Designing an antibody against SixA

The starting design is an antibody Fv set against two helices and the neighbouring loops of the phosphohistidine phosphatase SixA from Desulfarculaceae.

Target: MEIYLMQHGPNLPPEQDPQEGLSPEGEVVVSRTAVALARLALHPGLMISSPKARARQSADIVSRALNYDPTQILVSDQVKAMTEPGDTLQFLAAQQEQAPLLVVGHLPNLAKVTAGLLSAAGQAQVDFQRGGVCALQVEDLPRGKGKLLWYLPPAVTALMAN

Starting design: VH: EVQLVESGGGLVQPGGSLRLSCAASGFTSTYAWTHWVRQAPGKGLEWIGEIRPKNSKTNVHEKFKDRFTISVDKAKNSAYLQMNSLRAEDTAVYYCTRPGKSTTLLRALAVWGQGTLVTVSS VL: DIQLTQSPSSLSASVGDRVTITCRASESLLEYFLNFLQWYQQKPGKAPKLLIYAASKLDSGVPSRFSGSGSGTDFTLTISSLQPEDFATYYCQQSVSGFTFGQGTKLEIK

Here is the predicted structure of the unmutated complex.
């Protein structure tokens, strides 16, 4: 199955927004990533978001660019920042019939999930940035490991959106 | 909810052959492997092998791979265990089993059939 | 194959007792941040029933008196207060590399 792991866009600090929603800059960053993903012709079977405002807002922007019904976004605590990565992996495996999966989540969870899919001891590192997207191909778990298809940081998605 | 029912067990002579069936009903994941496990009378559980319904990929334990083969018929939602050159020590209850939806990654065997008895006796 | 050794092989206990069964693996079962270790209960003439997966997570409908613990190579199944229906044989099983079952632990009424 194909899995796309996206970190939410830049958000407001709690002093400015108790819900820590996307900042104006964050909306621009996520809009550029959404355009880049649309130009790559991503067609997720299921979009998943954490319940946090910044993640839901990021997922909503991406869903519109991909012509994905935002009411069908699956909101789940299993992709929150402090969720155990094993629990996230079990949750994603349970959704595999609806692949490709596009997840909008948080660090450190996304980095740990990616590390677990790419290496036996979780040693691999992907330097996620807010608004960046990692694409993986995953087959035959637990026997096989995932393949990194690409990682697009927001600096690259901004160039792709031009 | 997935349910599994084994059939095809019975009495067979040493050197004979037997095909066991595992019929699945309810929703089934195409990513979940179907497994065969046996248990000799008064003994523990022994894994035989597995098949992935999506692509018919099989893994059979080295102990059995020269005599036992596993297959699937997706149209009938059924898996099969073909056993050849049977011996007295193959006398056992044979189970088919699968992970549940929430245990697919762990391959924790949440769904079991009732078992079918194979007796190999001269 | 990864070898799983259960202790004890059999044990007698009374209703209300606390029971501990151990399982030791010849190699670590930790992968994907999870322990690929399950516990099953089996009664005579019945198929095995999944009790615990990932070393410590209860399967749906399993009573809370059952618990699992451990990581890596050493694992424990605990029944906090035995009930009459808990007299059975218990198996650990690994699924990180192929499939291996422990030899079983028979729990009998004293």
């Amino acid at each position: 199955m194909e899995i796309y792991l996206m970190q939410h866009g830049p958000n407001l600090p709690p002093e400015q927004d108790p819900q820590e929603g996307l900042s104006p800059e964050g909306e621009v960053v996520v809009s550029r990533t959404a355009v880049a993903l649309a130009r790559l012709a991503l067609h997720p079977g299921l979009m998943i978001s954490s319940p946090k405002a910044r993640a839901r807002q990021s997922a909503d922007i991406v869903s519109r660019a991909l012509n994905y019904d935002p009411t069908q976004i699956l909101v789940s605590d299993q992709v929150k920042a402090m969720t155990e990565p094993g629990d996230t992996l079990q949750f994603l495996a349970a959704q595999q019939e609806q692949a490709p999966l596009l997840v909008v989540g948080h660090l450190p969870n996304l980095a740990k999930v990616t590390a677990g899919l790419l290496s036996a001891a979780g040693q691999a590192q992907v330097d996620f940035q807010r608004g960046g997207v990692c694409a993986l191909q995953v087959e035959d778990l637990p026997r096989g490991k995932g393949k990194l298809l690409w990682y697009l940081p927001p600096a690259v998605t901004a160039l792709m959106a031009n | 909810e997935v349910q599994l029912v084994e059939s095809g067990g019975g009495l067979v002579q040493p050197g004979g052959s037997l095909r066991l069936s595992c019929a699945a009903s309810g929703f089934t994941s195409t990513y979940a492997w179907t497994h065969w496990v046996r248990q000799a009378p008064g003994k523990g559980l022994e894994w035989i092998g597995e098949i992935r319904p999506k692509n018919s990929k099989t893994n059979v334990h080295e102990k059995f791979k020269d005599r036992f083969t596993i297959s699937v018929d997706k149209a009938k939602n059924s898996a099969y265990l073909q056993m050849n050159s049977l011996r007295a020590e193959d006398t056992a209850v044979y189970y088919c089993t699968r992970p549940g939806k929430s245990t697919t990654l762990l391959r924790a065997l949440a769904v079991w059939g009732q078992g079918t008895l194979v007796t190999v006796s001269s | 194959d990864i070898q799983l050794t259960q202790s004890p092989s059999s044990l007698s206990a009374s209703v209300g007792d606390r029971v501990t069964i151990t399982c030791r693996a010849s190699e670590s079962l930790l992968e994907y941040f999870l322990n690929f270790l399950q516990w099953y209960q089996q009664k005579p003439g019945k198929a095995p029933k999944l009790l615990i997966y990932a070393a410590s997570k209860l399967d749906s409908g399993v009573p809370s008196r059952f618990s699992g613990s451990g990581s890596g190579t050493d694992f424990t199944l605990t029944i906090s207060s035995l009930q009459p229906e808990d007299f059975a044989t218990y198996y650990c099983q690994q699924s990180v590399s192929g499939f291996t079952f422990g030899q079983g632990t028979k729990l009998e009424i004293k």

Numbering is sequential along each chain; residues marked VH or VL are the antibody's, and the rest are the target's. VH Leu105 and VL Tyr32 lie against a greasy patch around Leu89 and Leu141, while salt bridges reach Asp87, Asp140, Arg143 and Lys145. All structures and outcomes here are computed, not measured. Each trial mutates the best design so far, called the reference.

Q: With VH K101R, VH T104Q and VL Y32F, how does predicted binding compare with the reference?

A: It is comparable, so the reference stays. In CDR-H3, VH Arg101 hydrogen-bonds to the Ala94 backbone and VH Gln104 to Gln96. Without its hydroxyl, VL Phe32 in CDR-L1 loses the bonds to the Pro142 and Gly144 backbones, along with some packing. Gains and losses may cancel.

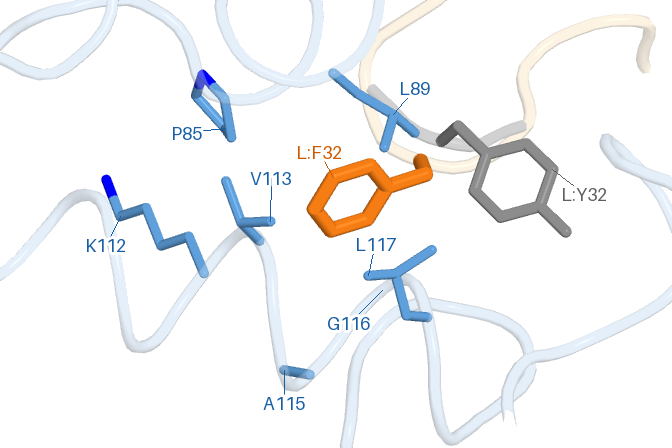
VL Y32F near Leu89 and Gly116, with the old side chain gray, the new one orange and target residues blue. Each close-up shows one of several predicted models, with close polar atoms joined by dashes; the discussion ignores those that don't recur across predictions.

Q: Do VL E31L and VL F36M do anything to predicted binding?

A: Yes, they weaken it. VL Leu31 cannot keep the glutamate's salt bridge to Lys145, and flexible VL Met36 leaves Pro142, where the ring rested. Either loss could be responsible.

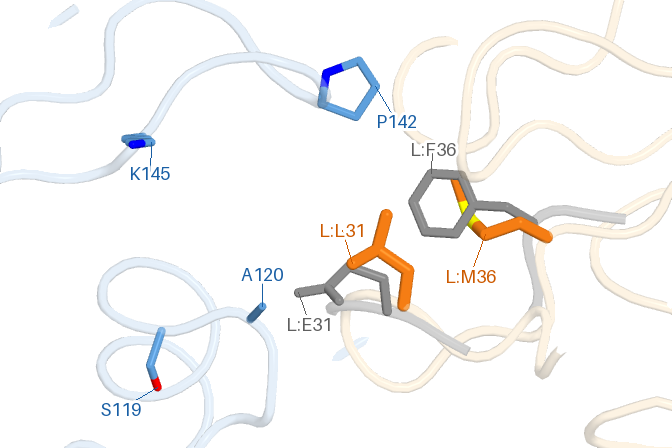
VL E31L and F36M, with Ala120, Pro142 and Lys145.

Q: Should I prioritize VH T104Q, VL Y32F and VL V96L?

A: Yes, predicted binding rises, and this becomes the reference. VH Gln104 again bonds to Gln96, VL Phe32 covers Gly116, Leu141, Pro142 and Lys145, and the longer VL Leu96 in CDR-L3 reaches Pro142. The leucine may be what helps, but the first trial also differed in carrying VH K101R.

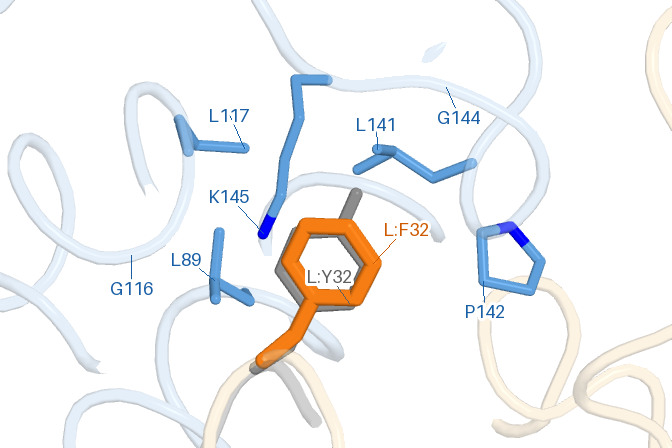
VL Y32F among Gly116, Leu141, Pro142 and Lys145.

Q: Do VH S102H, VH L105S and VL Y53L leave the target held more firmly in the model?

A: No, far less firmly, and no reliable bound arrangement emerges. VH Ser102 and framework VL Tyr53 only grazed Gln90, whereas VH Leu105 nestled against Leu89, Gln90 and Leu141. Putting a small polar serine on that patch is the likeliest cause, though it is not tested alone.

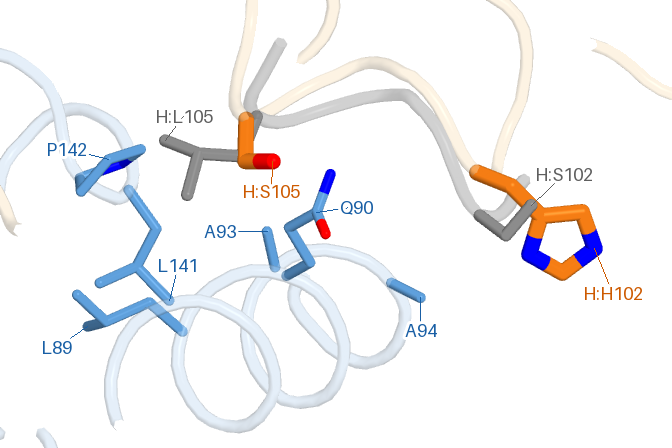
VH L105S and S102H, with Leu89, Gln90 and Leu141.

Q: Is predicted binding lost with VH T30S, VH Y31N and VL F33D?

A: Yes, it declines. In CDR-H1, VH Ser30 drops a backbone bond to Glu97, though VH Asn31 makes its own bond there. VL Asp33 gives up the ring's packing on Pro85, Lys112 and Gly116 and sits near Glu84, where like charges probably repel.

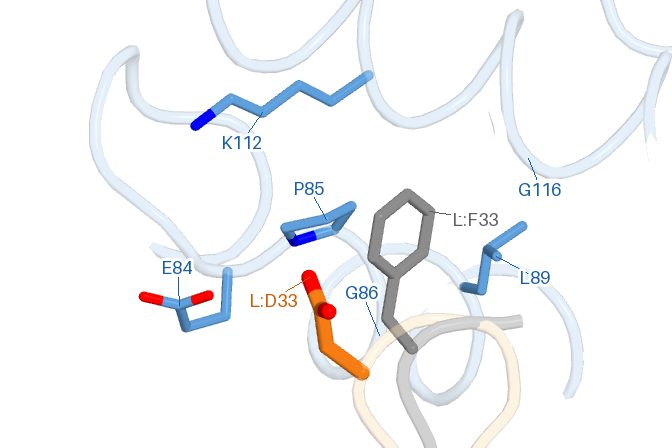
VL F33D beside Glu84, Pro85, Lys112 and Gly116.

Q: If VL F32V and VL F36L were the only differences, would predicted binding remain the same?

A: No, it would fall sharply. VL Leu36 still meets Pro142, but the short VL Val32 touches Leu89 and Gly116 without reaching Leu141, Pro142 or Lys145. VH Gln104 also loses Gln96. This patch seems to need a broader side chain than valine.

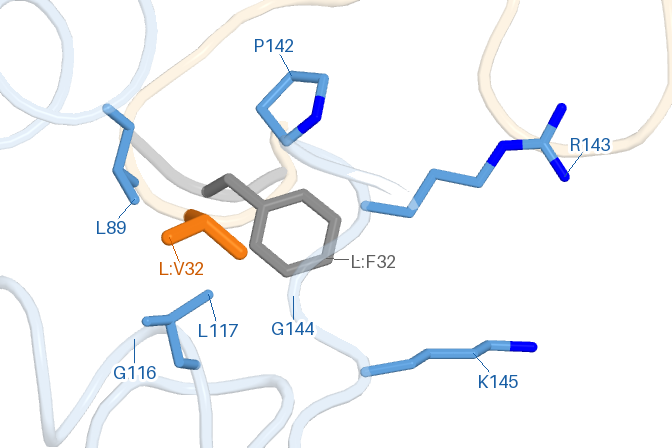
VL F32V, with Leu89, Gly116 and Pro142.

Q: Following VH N59T, VL F32L and VL F33I, how does modelled binding compare?

A: It is far worse. VH Thr59 loses a faint touch on Arg143. VL Leu32 and VL Ile33 still find greasy partners, but trade Lys145 and Lys112 for backbone bonds to Ala120. The loop apparently resettles, suggesting that hydrophobicity alone cannot replace flat rings.

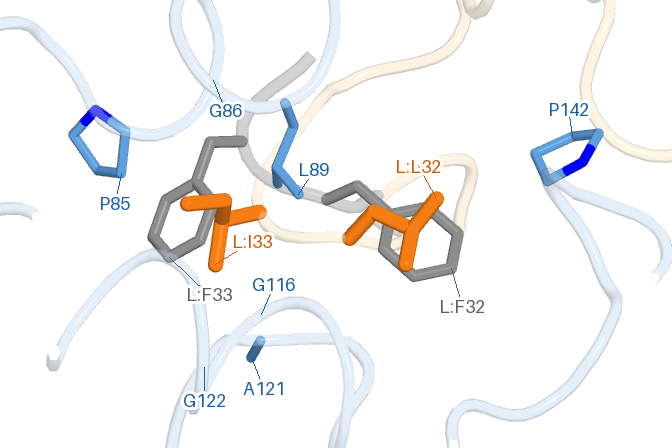
VL F32L and F33I near Pro85, Leu89, Gly116 and Pro142.

Q: Do VH Q104G, VL F32Y and VL L96T affect predicted binding at all?

A: Yes, they weaken it. VL Tyr32 recovers its backbone bonds to Pro142 and Gly144, but VH Gly104 has no side chain to offer Gln96, and VL Thr96 only brushes Pro142. The restored hydroxyl apparently does not repay those losses.

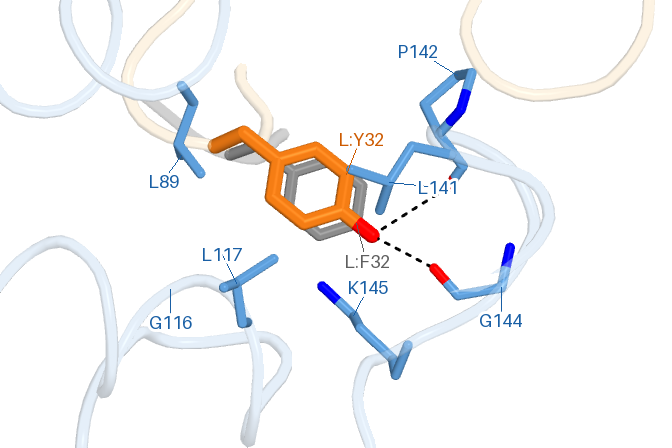
VL F32Y, with Leu141, Pro142 and Gly144.

Q: Are VH K101Y, VH Q104Y and VH R107V worth prioritizing?

A: No, predicted binding falls steeply. Both tyrosines lean on Ala94, and VH Val107 removes a like charge near Arg143 while keeping Pro142. However, the Gln96 bond goes, and VL Leu96 and VL Leu34 leave Pro142 and Gln90. The bulky rings may unseat the interface.

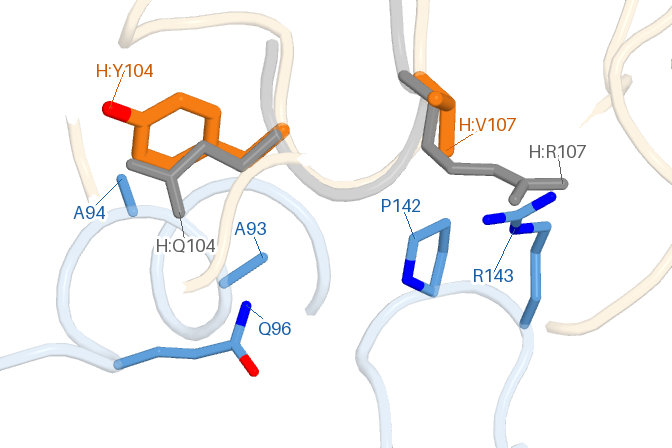
VH Q104Y and R107V, with Ala94, Gln96, Pro142 and Arg143.

Q: I'm curious whether VH S29N, VH Y31F and VH S102T give a firmer predicted grip.

A: No, it is about as firm, and the reference stays. VH Asn29 touches Glu97 without the serine's hydrogen bond, and VH Thr102 still skims Gln90. VH Phe31 lies on Gln96 and Glu97 as tyrosine did, so that hydroxyl seems dispensable.

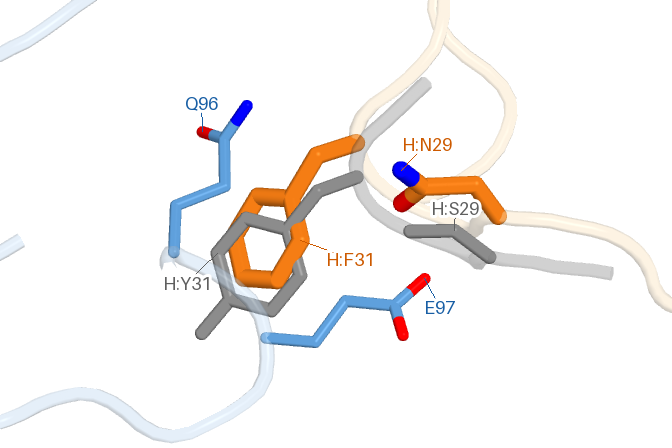
VH Y31F and S29N beside Gln96 and Glu97.

Q: Does modelled binding suffer with VH T30A, VH R107L and VL F32Q?

A: Yes, it declines. VH Ala30 loses the backbone bond to Glu97. VH Leu107 rests on Pro142 and Arg143 without charge repulsion, but VL Leu96 leaves Pro142. Polar VL Gln32 swaps the ring's packing for bonds to the Gly116 and Ala120 backbones, probably a poor exchange.

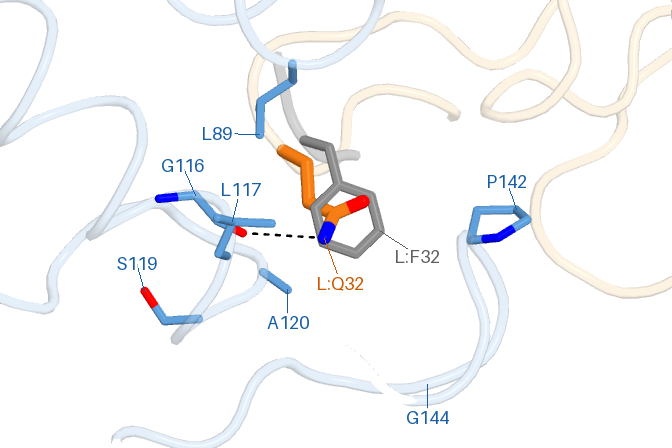
VL F32Q, with Gly116, Ala120 and Pro142.

Q: With only VH S29D, VL L34T and VL Y53M changed, would predicted binding hold steady?

A: No, it would drop a long way. VH Asp29 replaces a hydrogen bond to Glu97 with an acid beside an acid. The shorter VL Thr34 lets go of Gln90 and nearly of Gly86, and VL Met53 makes no lasting contact. Lost cover on this helix may contribute.

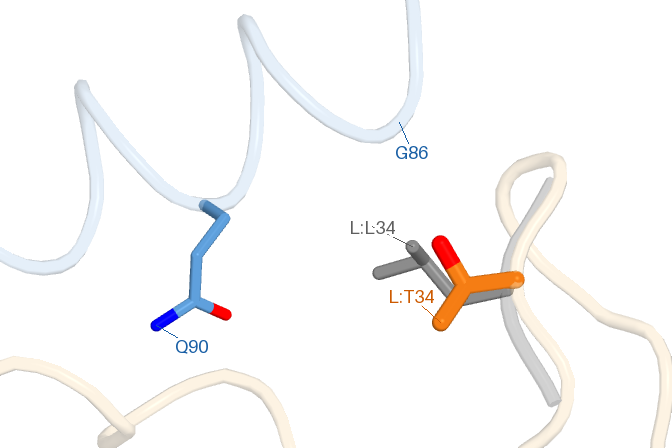
VL L34T next to Gly86 and Gln90.

Q: After VH S102E and VL F99I, how does predicted binding compare?

A: It is better, and both join the reference. VH Glu102 only grazes Gln90 and Ala94, and VL position 99 has no stable target contact before or after. VH Arg107 trades Pro142 packing for a bond to the Leu141 backbone. These contacts do not clearly explain the gain.

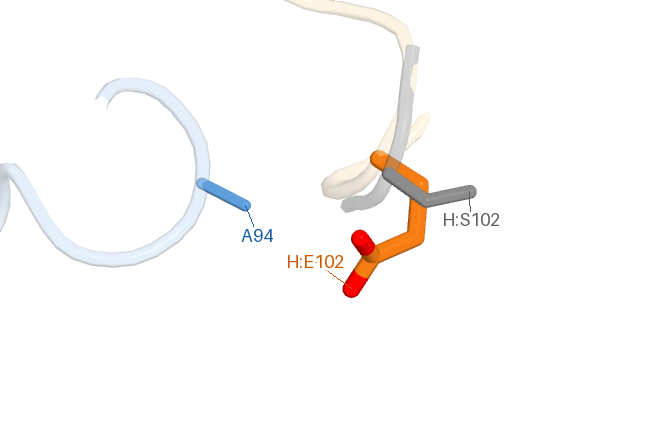
VH S102E near Ala94.

Q: Do VH S29N, VL F33V and VL S95M change predicted binding?

A: Yes, they weaken it greatly. VH Asn29 again loses the Glu97 bond, a change tolerated earlier. VL Val33 keeps Pro85 but not Lys112 or Gly116. VL Met95 brushes Arg143 instead of Pro142, and VH Glu50 loses its Arg143 salt bridge. The VL mutations are the likelier causes.

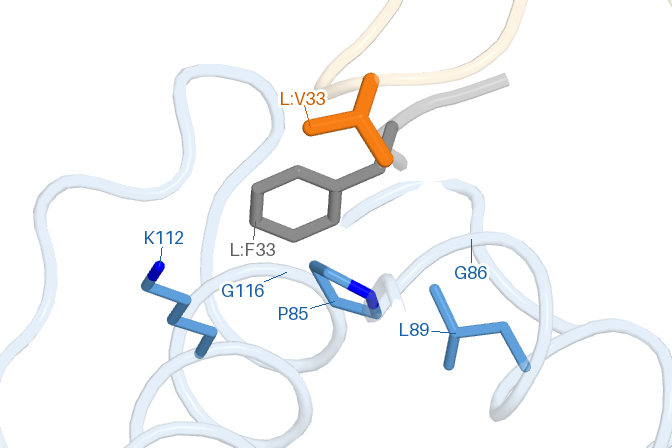
VL F33V, with Pro85, Lys112 and Gly116.

Q: Should I prioritize VH A32L, VH K101R and VL D59E?

A: Yes, predicted binding rises, giving a new reference. VH Arg101 adds a backbone hydrogen bond to the lysine's packing on Ala94, while VH Leu32 and VL Glu59 stay off the target. VH Trp33 gains Arg143 and VH Arg52 gains Gln96, though VL Leu96 leaves Pro142. Since VH K101R also appeared in a neutral trial, the credit belongs to the set.

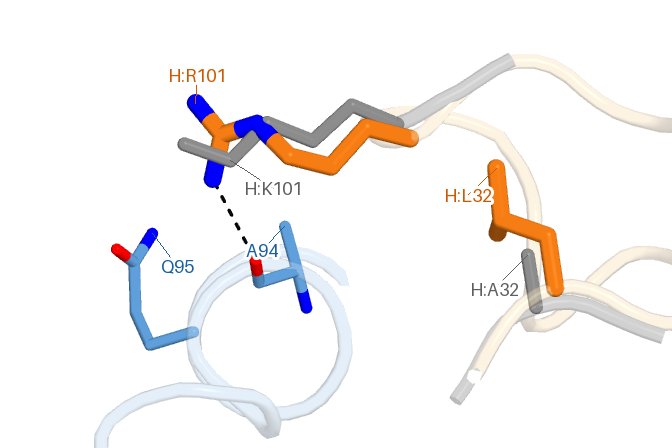
VH K101R and A32L, with Ala94 and Gln95.

That last reference is the best design overall, with a confidently modelled interface and far better predicted binding than the start. It carries VH A32L, K101R, S102E and T104Q, and VL Y32F, D59E, V96L and F99I.

Final design: VH: EVQLVESGGGLVQPGGSLRLSCAASGFTSTYLWTHWVRQAPGKGLEWIGEIRPKNSKTNVHEKFKDRFTISVDKAKNSAYLQMNSLRAEDTAVYYCTRPGRETQLLRALAVWGQGTLVTVSS VL: DIQLTQSPSSLSASVGDRVTITCRASESLLEFFLNFLQWYQQKPGKAPKLLIYAASKLESGVPSRFSGSGSGTDFTLTISSLQPEDFATYYCQQSLSGITFGQGTKLEIK

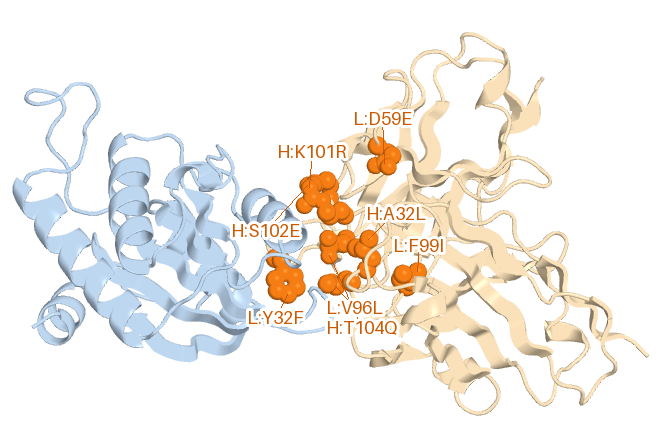
The final complex, with the target pale blue, the binder pale orange and changed side chains as orange spheres.

The predictions favor a hydrophobic centre: aromatic rings at VL 32, 33 and 36 over Pro85, Gly116, Leu141 and Pro142, with leucines at VH 105 and VL 34 against the helix bearing Gln90. Around it they favor polar partners: VH Gln104 for Gln96, VH Arg101 for the Ala94 backbone, and salt bridges from VH Glu50 to Arg143, VH Arg52 to Asp140 and VL Lys57 to Asp87.

They argue against replacing the central rings with aliphatic or polar side chains, shrinking those leucines, crowding Ala94 with tyrosines, or placing acids near Glu84 and Glu97. Because the mutations always came in groups, each preference remains an inference.